# Varying a minibinder against a Talaromyces DUF7907 protein

The target was a DUF7907 domain-containing protein from Talaromyces.

Target sequence: MRFTLASAASVLAFAASASAATQKSYLQASPDEYLSASIAIDGFTHYALLTDAKSATPAIVTATGGEVQVDLSALSGQGVTGLLTLEDKEGFSGLKHAIFGNPAVVTATSGFDLAGPADDETLTLQRTTFHGWYACSAGVGVKQLYWSDWANYNGSAPTTCEKVTLTRVWL

Starting binder: GLLTAAYDAFKRTMKLIIAGKSGELDKNFARASRLINALEKEPPTPESRRLIRRFRKLEENWPEVRAEVYSQ

Folding the sequences together gives this model.
């Protein structure tokens, strides 16, 4: 079980490499707005929100595969990880949901990268259907993060939504 | 209804997984599986399709997930 030699050696080497490459950071849309996870909407998925720094969710962008993994320990219990997943599901005003799902039940969106100078890295995705992040007001002081599959959405965005970039901020 | 029952059984199973509790894990997984299978025989909705898809992903991962919980 824990030392099936060929499989265990491969798994351990990969796990050790991933740990060595993983340093947590925040992803910031504006001075007061950081990527964060909602409370669980169904016990194993969370919406992507923008909150102040105190409630920000630590994240890692993996070197292999370009997946965004978030630390949900504060919300769902010690050691719980969420995978950023761009759903093809209408969320608000033509924008689509971004969620953090439990690794046992979702497949992470891959192909994310951090681009730009070392002190101004932005989260990008090279996917033909991805046309940016949008922050939409959901009430007083709370915004939800959505993504668009429409290249010209910004010209049709309601006043409660704005196009944003997500920039890495080290802990 | 059946969607609600399947959803609740799936959630209960995930709570056990997250908590690392093996005592009732297999029983709850089996119950969730039966309810998901029954749900799949009904006319699909976007909600039921999504729930079934997520449960099938759990089934795919089950040997590793179960082993991890039992290693507690």
């Amino acid at each position: 079980m824990r030392f099936t030699l060929a499989s265990a050696a491969s798994v351990l080497a990969f796990a050790a490499s991933a740990s060595a490459a993983t340093q947590k950071s925040y992803l910031q849309a504006s001075p007061d707005e950081y990527l964060s996870a909602s409370i669980a909407i169904d016990g194993f998925t969370h919406y992507a929100l923008l909150t102040d720094a105190k409630s920000a969710t630590p994240a890692i962008v993996t070197a292999t595969g370009g997946e965004v993994q978030v630390d949900l320990s504060a919300l769902s219990g010690q050691g719980v990880t969420g995978l950023l997943t761009l759903e093809d599901k209408e969320g608000f005003s033509g924008l689509k949901h971004a969620i953090f799902g439990n690794p046992a039940v979702v497949t992470a969106t891959s192909g994310f990268d951090l681009a730009g100078p070392a002190d101004d890295e932005t989260l990008t995705l090279q996917r033909t259907t991805f046309h940016g992040w949008y922050a939409c007001s959901a009430g007083v002081g709370v915004k939800q993060l959505y993504w668009s599959d429409w290249a010209n959405y910004n010209g049709s965005a309601p006043t409660t939504c704005e196009k944003v970039t997500l920039t890495r901020v080290w802990l | 209804g059946l969607l609600t029952a399947a959803y609740d059984a799936f959630k209960r199973t995930m709570k056990l997984i997250i908590a690392g509790k093996s005592g009732e894990l297999d029983k709850n997984f089996a119950r969730a599986s039966r309810l998901i299978n029954a749900l799949e025989k009904e006319p699909p909705t976007p909600e039921s399709r999504r729930l079934i898809r997520r449960f099938r992903k759990l089934e795919e991962n089950w040997p590793e997930v179960r082993a991890e919980v039992y290693s507690q």

Nothing was tested at the bench: all structures and effects on binding are a model's predictions.

## The middle of helices 1 and 3

The first variant made two changes to the starting template, M14F and R54P. Binder Met14, in helix 1, lay against target Phe44, Asn102 and Val105. Binder Arg54, in helix 3, formed salt bridges with target Asp42 and Glu87 and touched Val105. Modelled with the target, the variant seemed a far weaker binder, with no reliable pose. Proline removes the charge and tends to break helices, though the rigid phenylalanine may also have contributed.

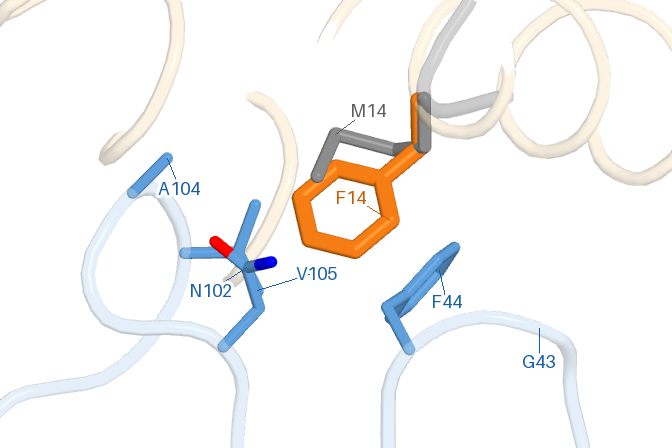
M14F laid onto the template's pose near target Phe44, Asn102 and Val105, with the old side chain gray, the new one orange and target residues blue. Here and below, any dashes link polar atoms that lie close in one sampled model; the text goes by what most predictions agree on, which may be fewer bonds.

R54D changed only the arginine that bridged target Asp42 and Glu87. Under this variant, the predicted interaction was strongly disfavoured, and the binder could not be placed with confidence. Aspartate probably turned attraction to those acids into repulsion.

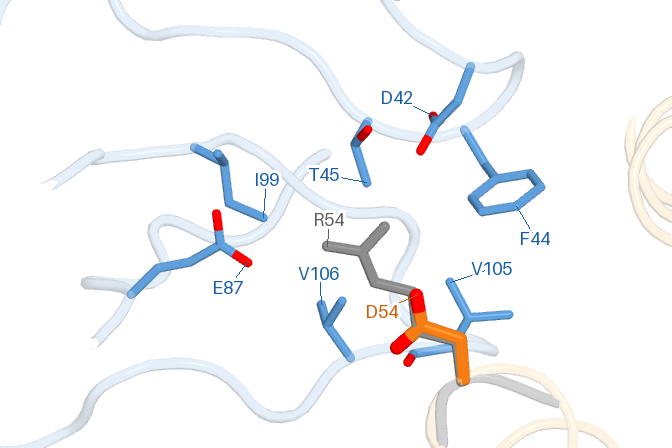
R54D laid onto the template's pose near target Asp42 and Glu87.

F10W and I18S both altered helix 1, where Phe10 rested on target Phe44 and Val105, and Ile18 grazed target Gly43, Ser76 and Asn102. Computed binding was far weaker than the template's, with no dependable pose. Tryptophan may have been too bulky, or serine too small and polar.

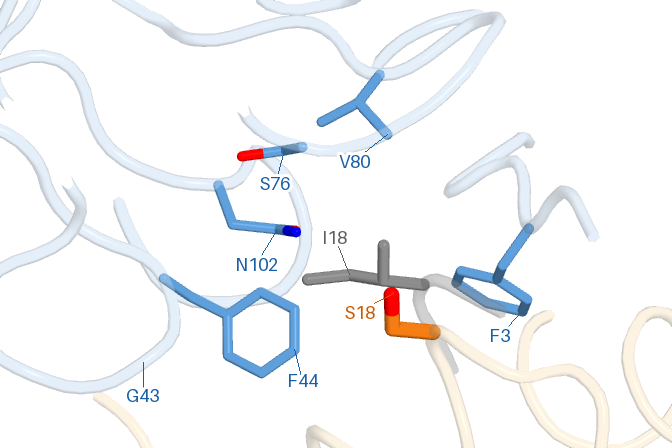
I18S near target Gly43, Ser76, Val80 and Asn102.

K57D and L58K came next, in helix 3. Binder Lys57 leaned on target Val105, while the backbone of binder Leu58 hydrogen-bonded to that of target Ala104. Predicted affinity fell sharply, and no clear pose emerged. Either new charge may have been poorly suited to this nonpolar stretch of target loop.

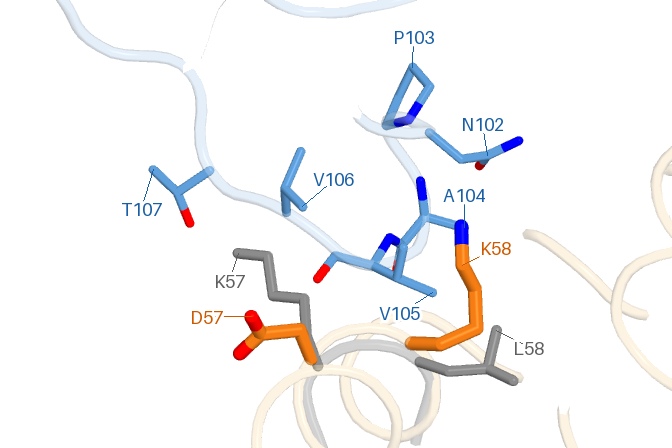
K57D and L58K laid onto the template's pose near target Ala104, Val105 and Val106.

K11A and R54K replaced the helix 1 lysine that touched target Asp42 and the arginine bridging Asp42 and Glu87. The predictions marked this as probably a better binder, and it became the template. The pose shifted: Ala11 just brushed target Asp42 and Phe44, Lys54 kept the salt bridge to Glu87, and binder Leu58 gained contact with target Val105. Smaller side chains may have let the helices settle more snugly while keeping a positive charge, though neither change was tried alone.

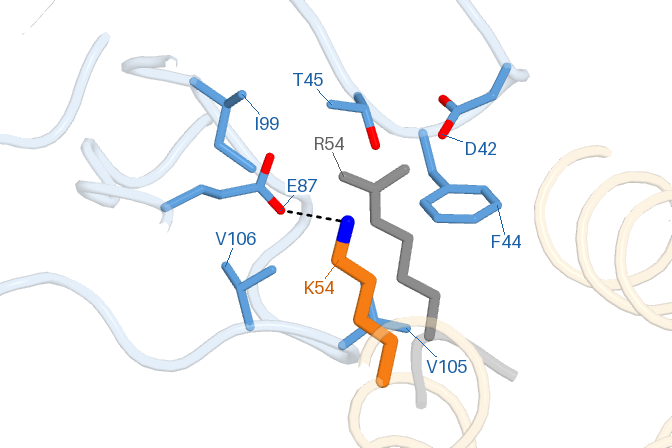
R54K near target Asp42, Phe44, Glu87 and Val106.

## The binder's tail and the face of helix 1

Q72N shortened the binder's C-terminal loop residue, which had no steady contact with the target. In the modelled complex, the variant seemed no different as a binder, and the template stayed. Asn72 made no lasting contact either, which probably explains the indifference.

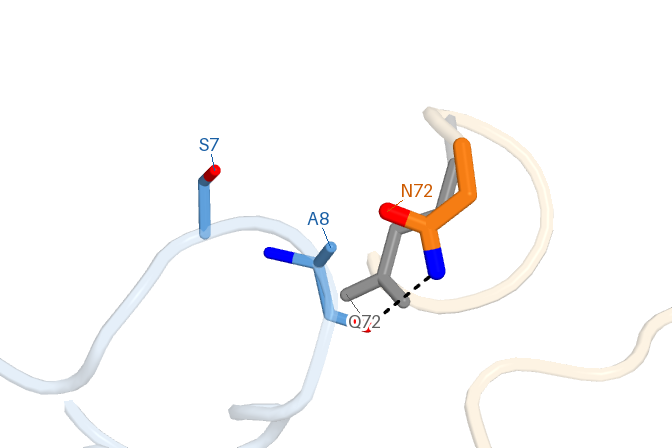
Q72N near target Ser7 and Ala8.

F10Y and A11L enlarged neighbours in helix 1: Phe10, on target Phe44 and Val105, and Ala11, in light contact with Asp42 and Phe44. The interaction was predicted to be heavily disfavoured, and the pose became uncertain. Tyrosine may have put a hydroxyl into a greasy contact, or leucine may have crowded the target's loop.

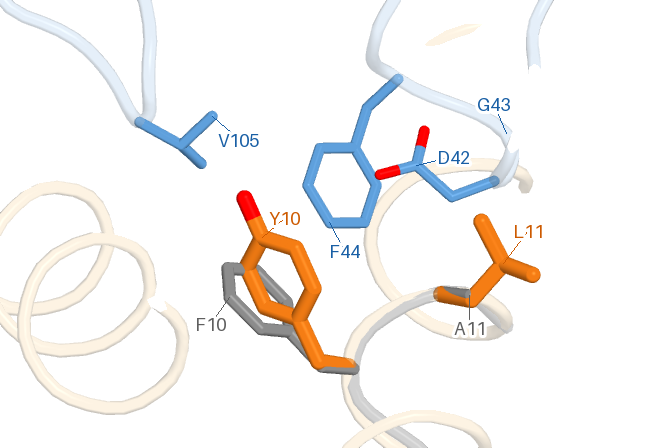
F10Y and A11L laid onto the template's pose near target Asp42, Phe44 and Val105.

Y7Q and I18F altered opposite ends of helix 1. Binder Tyr7 lay on target Asp42, while Ile18 skimmed target Leu12, Gly43, Ser76, Val80 and Asn102. Modelled binding was much weaker than the template's, without a trustworthy pose. Losing a ring at position 7 or forcing one in at 18 could each have been responsible.

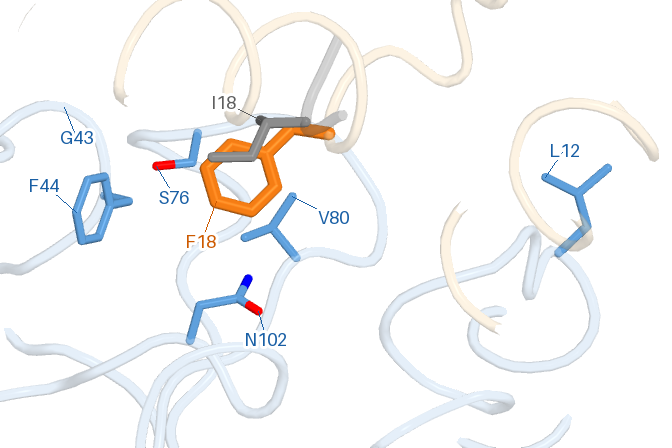
I18F near target Leu12, Gly43, Ser76 and Val80.

## Around target Val80, Lys89 and Leu5

I18M changed that same lightly engaged isoleucine, and R50I replaced a helix 3 arginine pressed against the like-charged target Lys89. Predicted affinity went up, and the pair entered the template. In a shifted pose, Met18 nestled against target Val80, Ile50 lay along Glu87 and Lys89, and binder Lys54 and Lys57 both reached target Val106. Flexible methionine plausibly fitted better while isoleucine relieved charge repulsion, but their shares could not be separated.

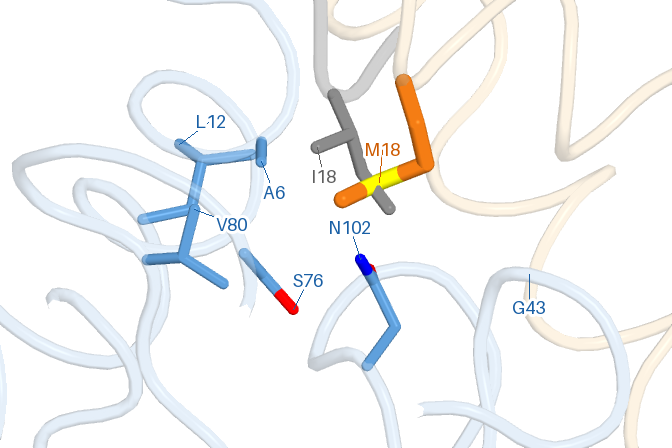
I18M near target Ser76, Val80 and Asn102.

I17V trimmed a helix 1 residue that had no stable target contact. The model rated this a probable improvement in binding, and it too was kept. Val17 now met target Leu5, binder Ala11 and Lys15 settled against target Asp42, and binder Met14 added Gly43. Removing a little bulk apparently let helix 1 sit closer.

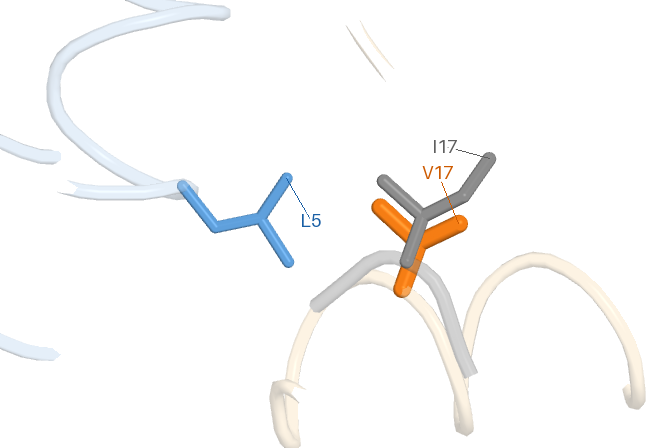
I17V beside target Leu5.

V17I restored isoleucine where valine touched target Leu5, together with E64S at a helix 3 position lacking steady contacts. Modelled in complex, this seemed a weaker binder. Ile17 only grazed Leu5, and the contacts of binder Met14 with target Gly43 and binder Lys15 with target Asp42 disappeared. Ser64 stayed unengaged, although binder Lys57 gained a hydrogen bond to target Thr107. The reversal fitted a preference for valine at 17, without excluding an effect of serine.

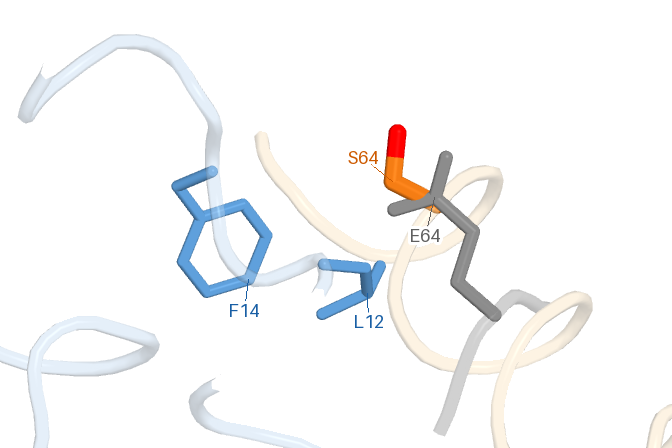
E64S near target Leu12 and Phe14.

## The edges of the interface

Y7W and E47R replaced binder Tyr7, which by now both touched and hydrogen-bonded to target Asp42, and helix 3's Glu47, which rested on target Lys89. The predicted interaction was strongly disfavoured. Trp7 still touched Asp42 but lost the hydrogen bond, and Arg47 made no steady contact. Binder Ala11 and Lys15 also let go of Asp42, and Met14 of Gly43. The larger ring may have pried helix 1 away, while Lys89 may have repelled the arginine.

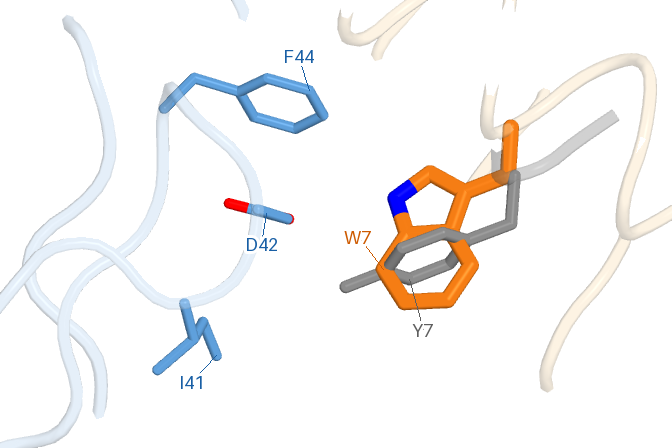
Y7W near target Ile41, Asp42 and Phe44.

E60D shortened a helix 3 acid with no persistent target contact. Computed binding was on par with the template's, and the change was not adopted. Asp60 was equally unengaged. Binder Met14 lost touch with target Asn102, and binder Glu47 with target Lys89, at no evident cost.

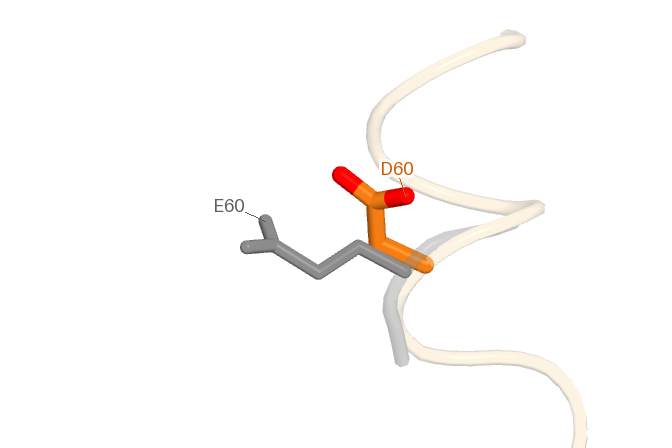
E60D, with no target residue close enough to be drawn.

E47V and Q72V put valines in place of binder Glu47, against target Lys89, and binder Gln72, now faintly touching target Leu5. Predicted affinity dropped steeply, leaving no credible pose. Losing the acid near Lys89, or placing a poor helix former there, may have mattered, but the sparse contacts do not explain so large a fall.

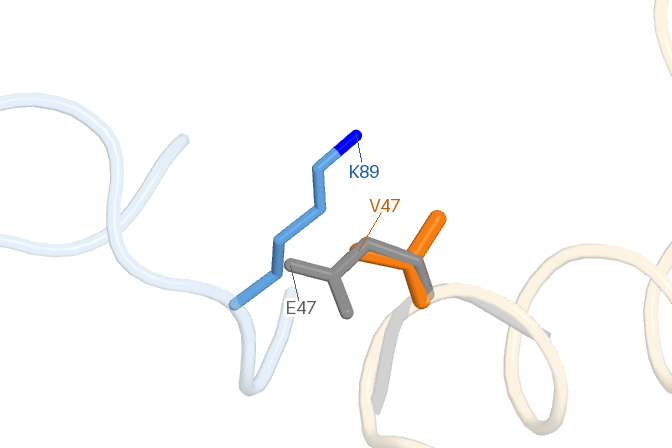
E47V laid onto the template's pose beside target Lys89.

## Helix 3 and its partners

E68D shortened a binder glutamate that lay against target Thr4 and Leu5 and hydrogen-bonded to the Leu5 backbone. It was predicted to be a probably neutral change, and the template stood. Asp68 held none of those contacts, suggesting that they contributed little.

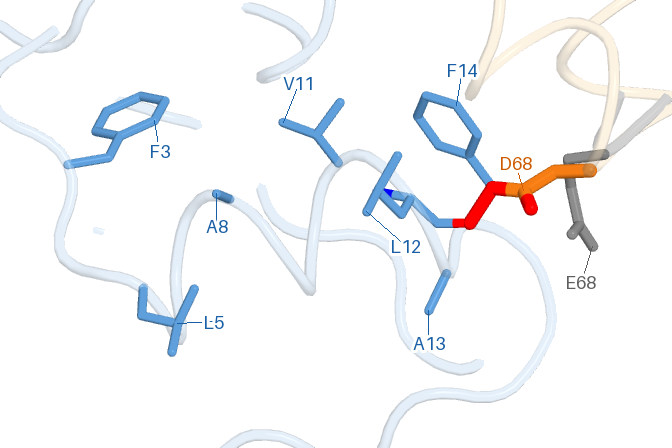
E68D near target Phe3, Leu5 and Ala8.

G20S altered a binder loop glycine with no steady target contact. It came with K54E, replacing the lysine that touched target Phe44 and Val106 and formed a salt bridge with Glu87. In the model, this seemed a far weaker binder, with no settled pose. As with R54D, an acid facing Glu87 was the likely cause, although serine could also have strained the loop.

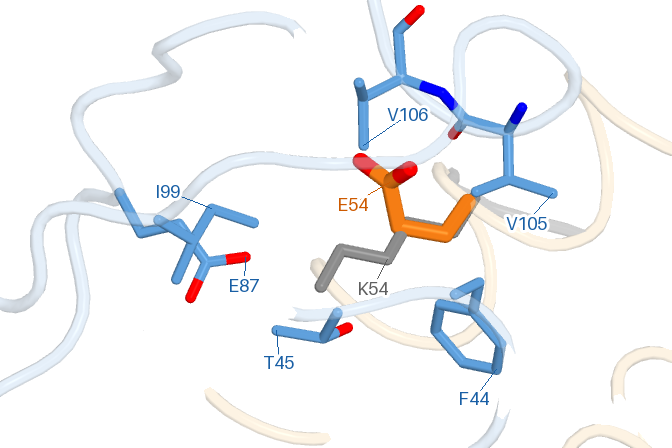
K54E laid onto the template's pose near target Phe44, Glu87 and Val106.

E64D and E68Q changed the binder's unengaged Glu64 and its Glu68, which contacted target Thr4 and Leu5. The predicted interaction was essentially unaffected, so neither was carried forward. Asp64 remained free, and Gln68 lay against target Leu5 and Val11 without the backbone hydrogen bond, again suggesting that the bond was dispensable.

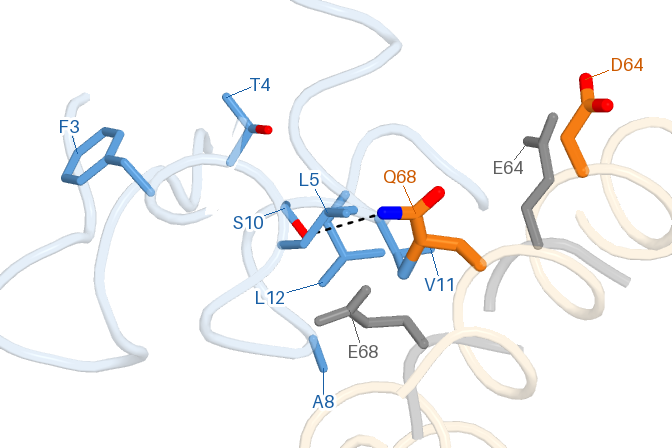
E68Q and E64D near target Thr4, Leu5 and Val11.

M18L and E47M replaced binder Met18, on target Val80, and binder Glu47, on target Lys89. Modelled binding was far weaker than the template's, and the binder could not be reliably placed. Branched leucine may not have matched methionine's reach, or the acid at 47 may have been missed.

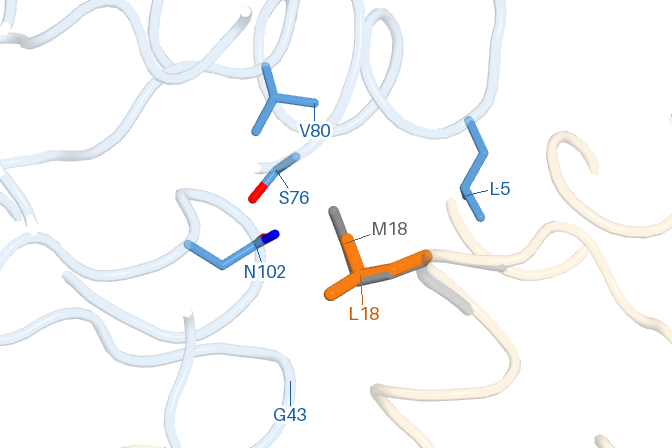
M18L laid onto the template's pose near target Ser76, Val80 and Asn102.

## What this target wants

The best design carried K11A, I17V, I18M, R50I and R54K. It was predicted to bind far better than the starting design, with a confidently modelled interface.

Final binder: GLLTAAYDAFARTMKLVMAGKSGELDKNFARASRLINALEKEPPTPESRILIRKFRKLEENWPEVRAEVYSQ

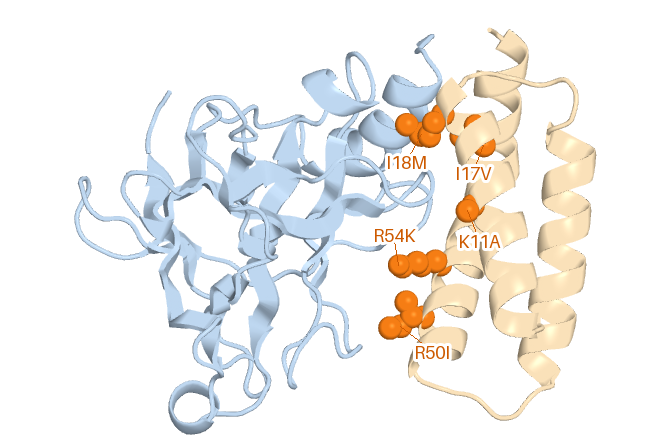
The final complex, with the target pale blue, the binder pale orange and side chains that differ from the start as orange spheres.

The predictions favoured a nonpolar centre, with binder Phe10 and Met14 on target Phe44 and Val105, and the carbon chains of binder Lys57 and Leu58 against Val105. The backbone of neighbouring target Ala104 took hydrogen bonds from binder Leu58 and Asn61. Along helix 1, they favoured Tyr7 bonded to target Asp42, a small Ala11, Val17 beside target Leu5 and a flexible Met18 reaching target Val80. On helix 3, they favoured a positive charge at 54, facing target Glu87, and an uncharged Ile50 with an acidic Glu47 beside target Lys89.

The clearest thing to avoid was an acid at binder position 54. Variants with proline there, larger side chains at 10, a charge switch at 57 with lysine at 58, or replacements for Tyr7 or Glu47 also had much weaker predicted binding, though all involved paired changes, so the individual blame is uncertain. Conservative changes at binder positions 60, 64, 68 and 72 made little predicted difference.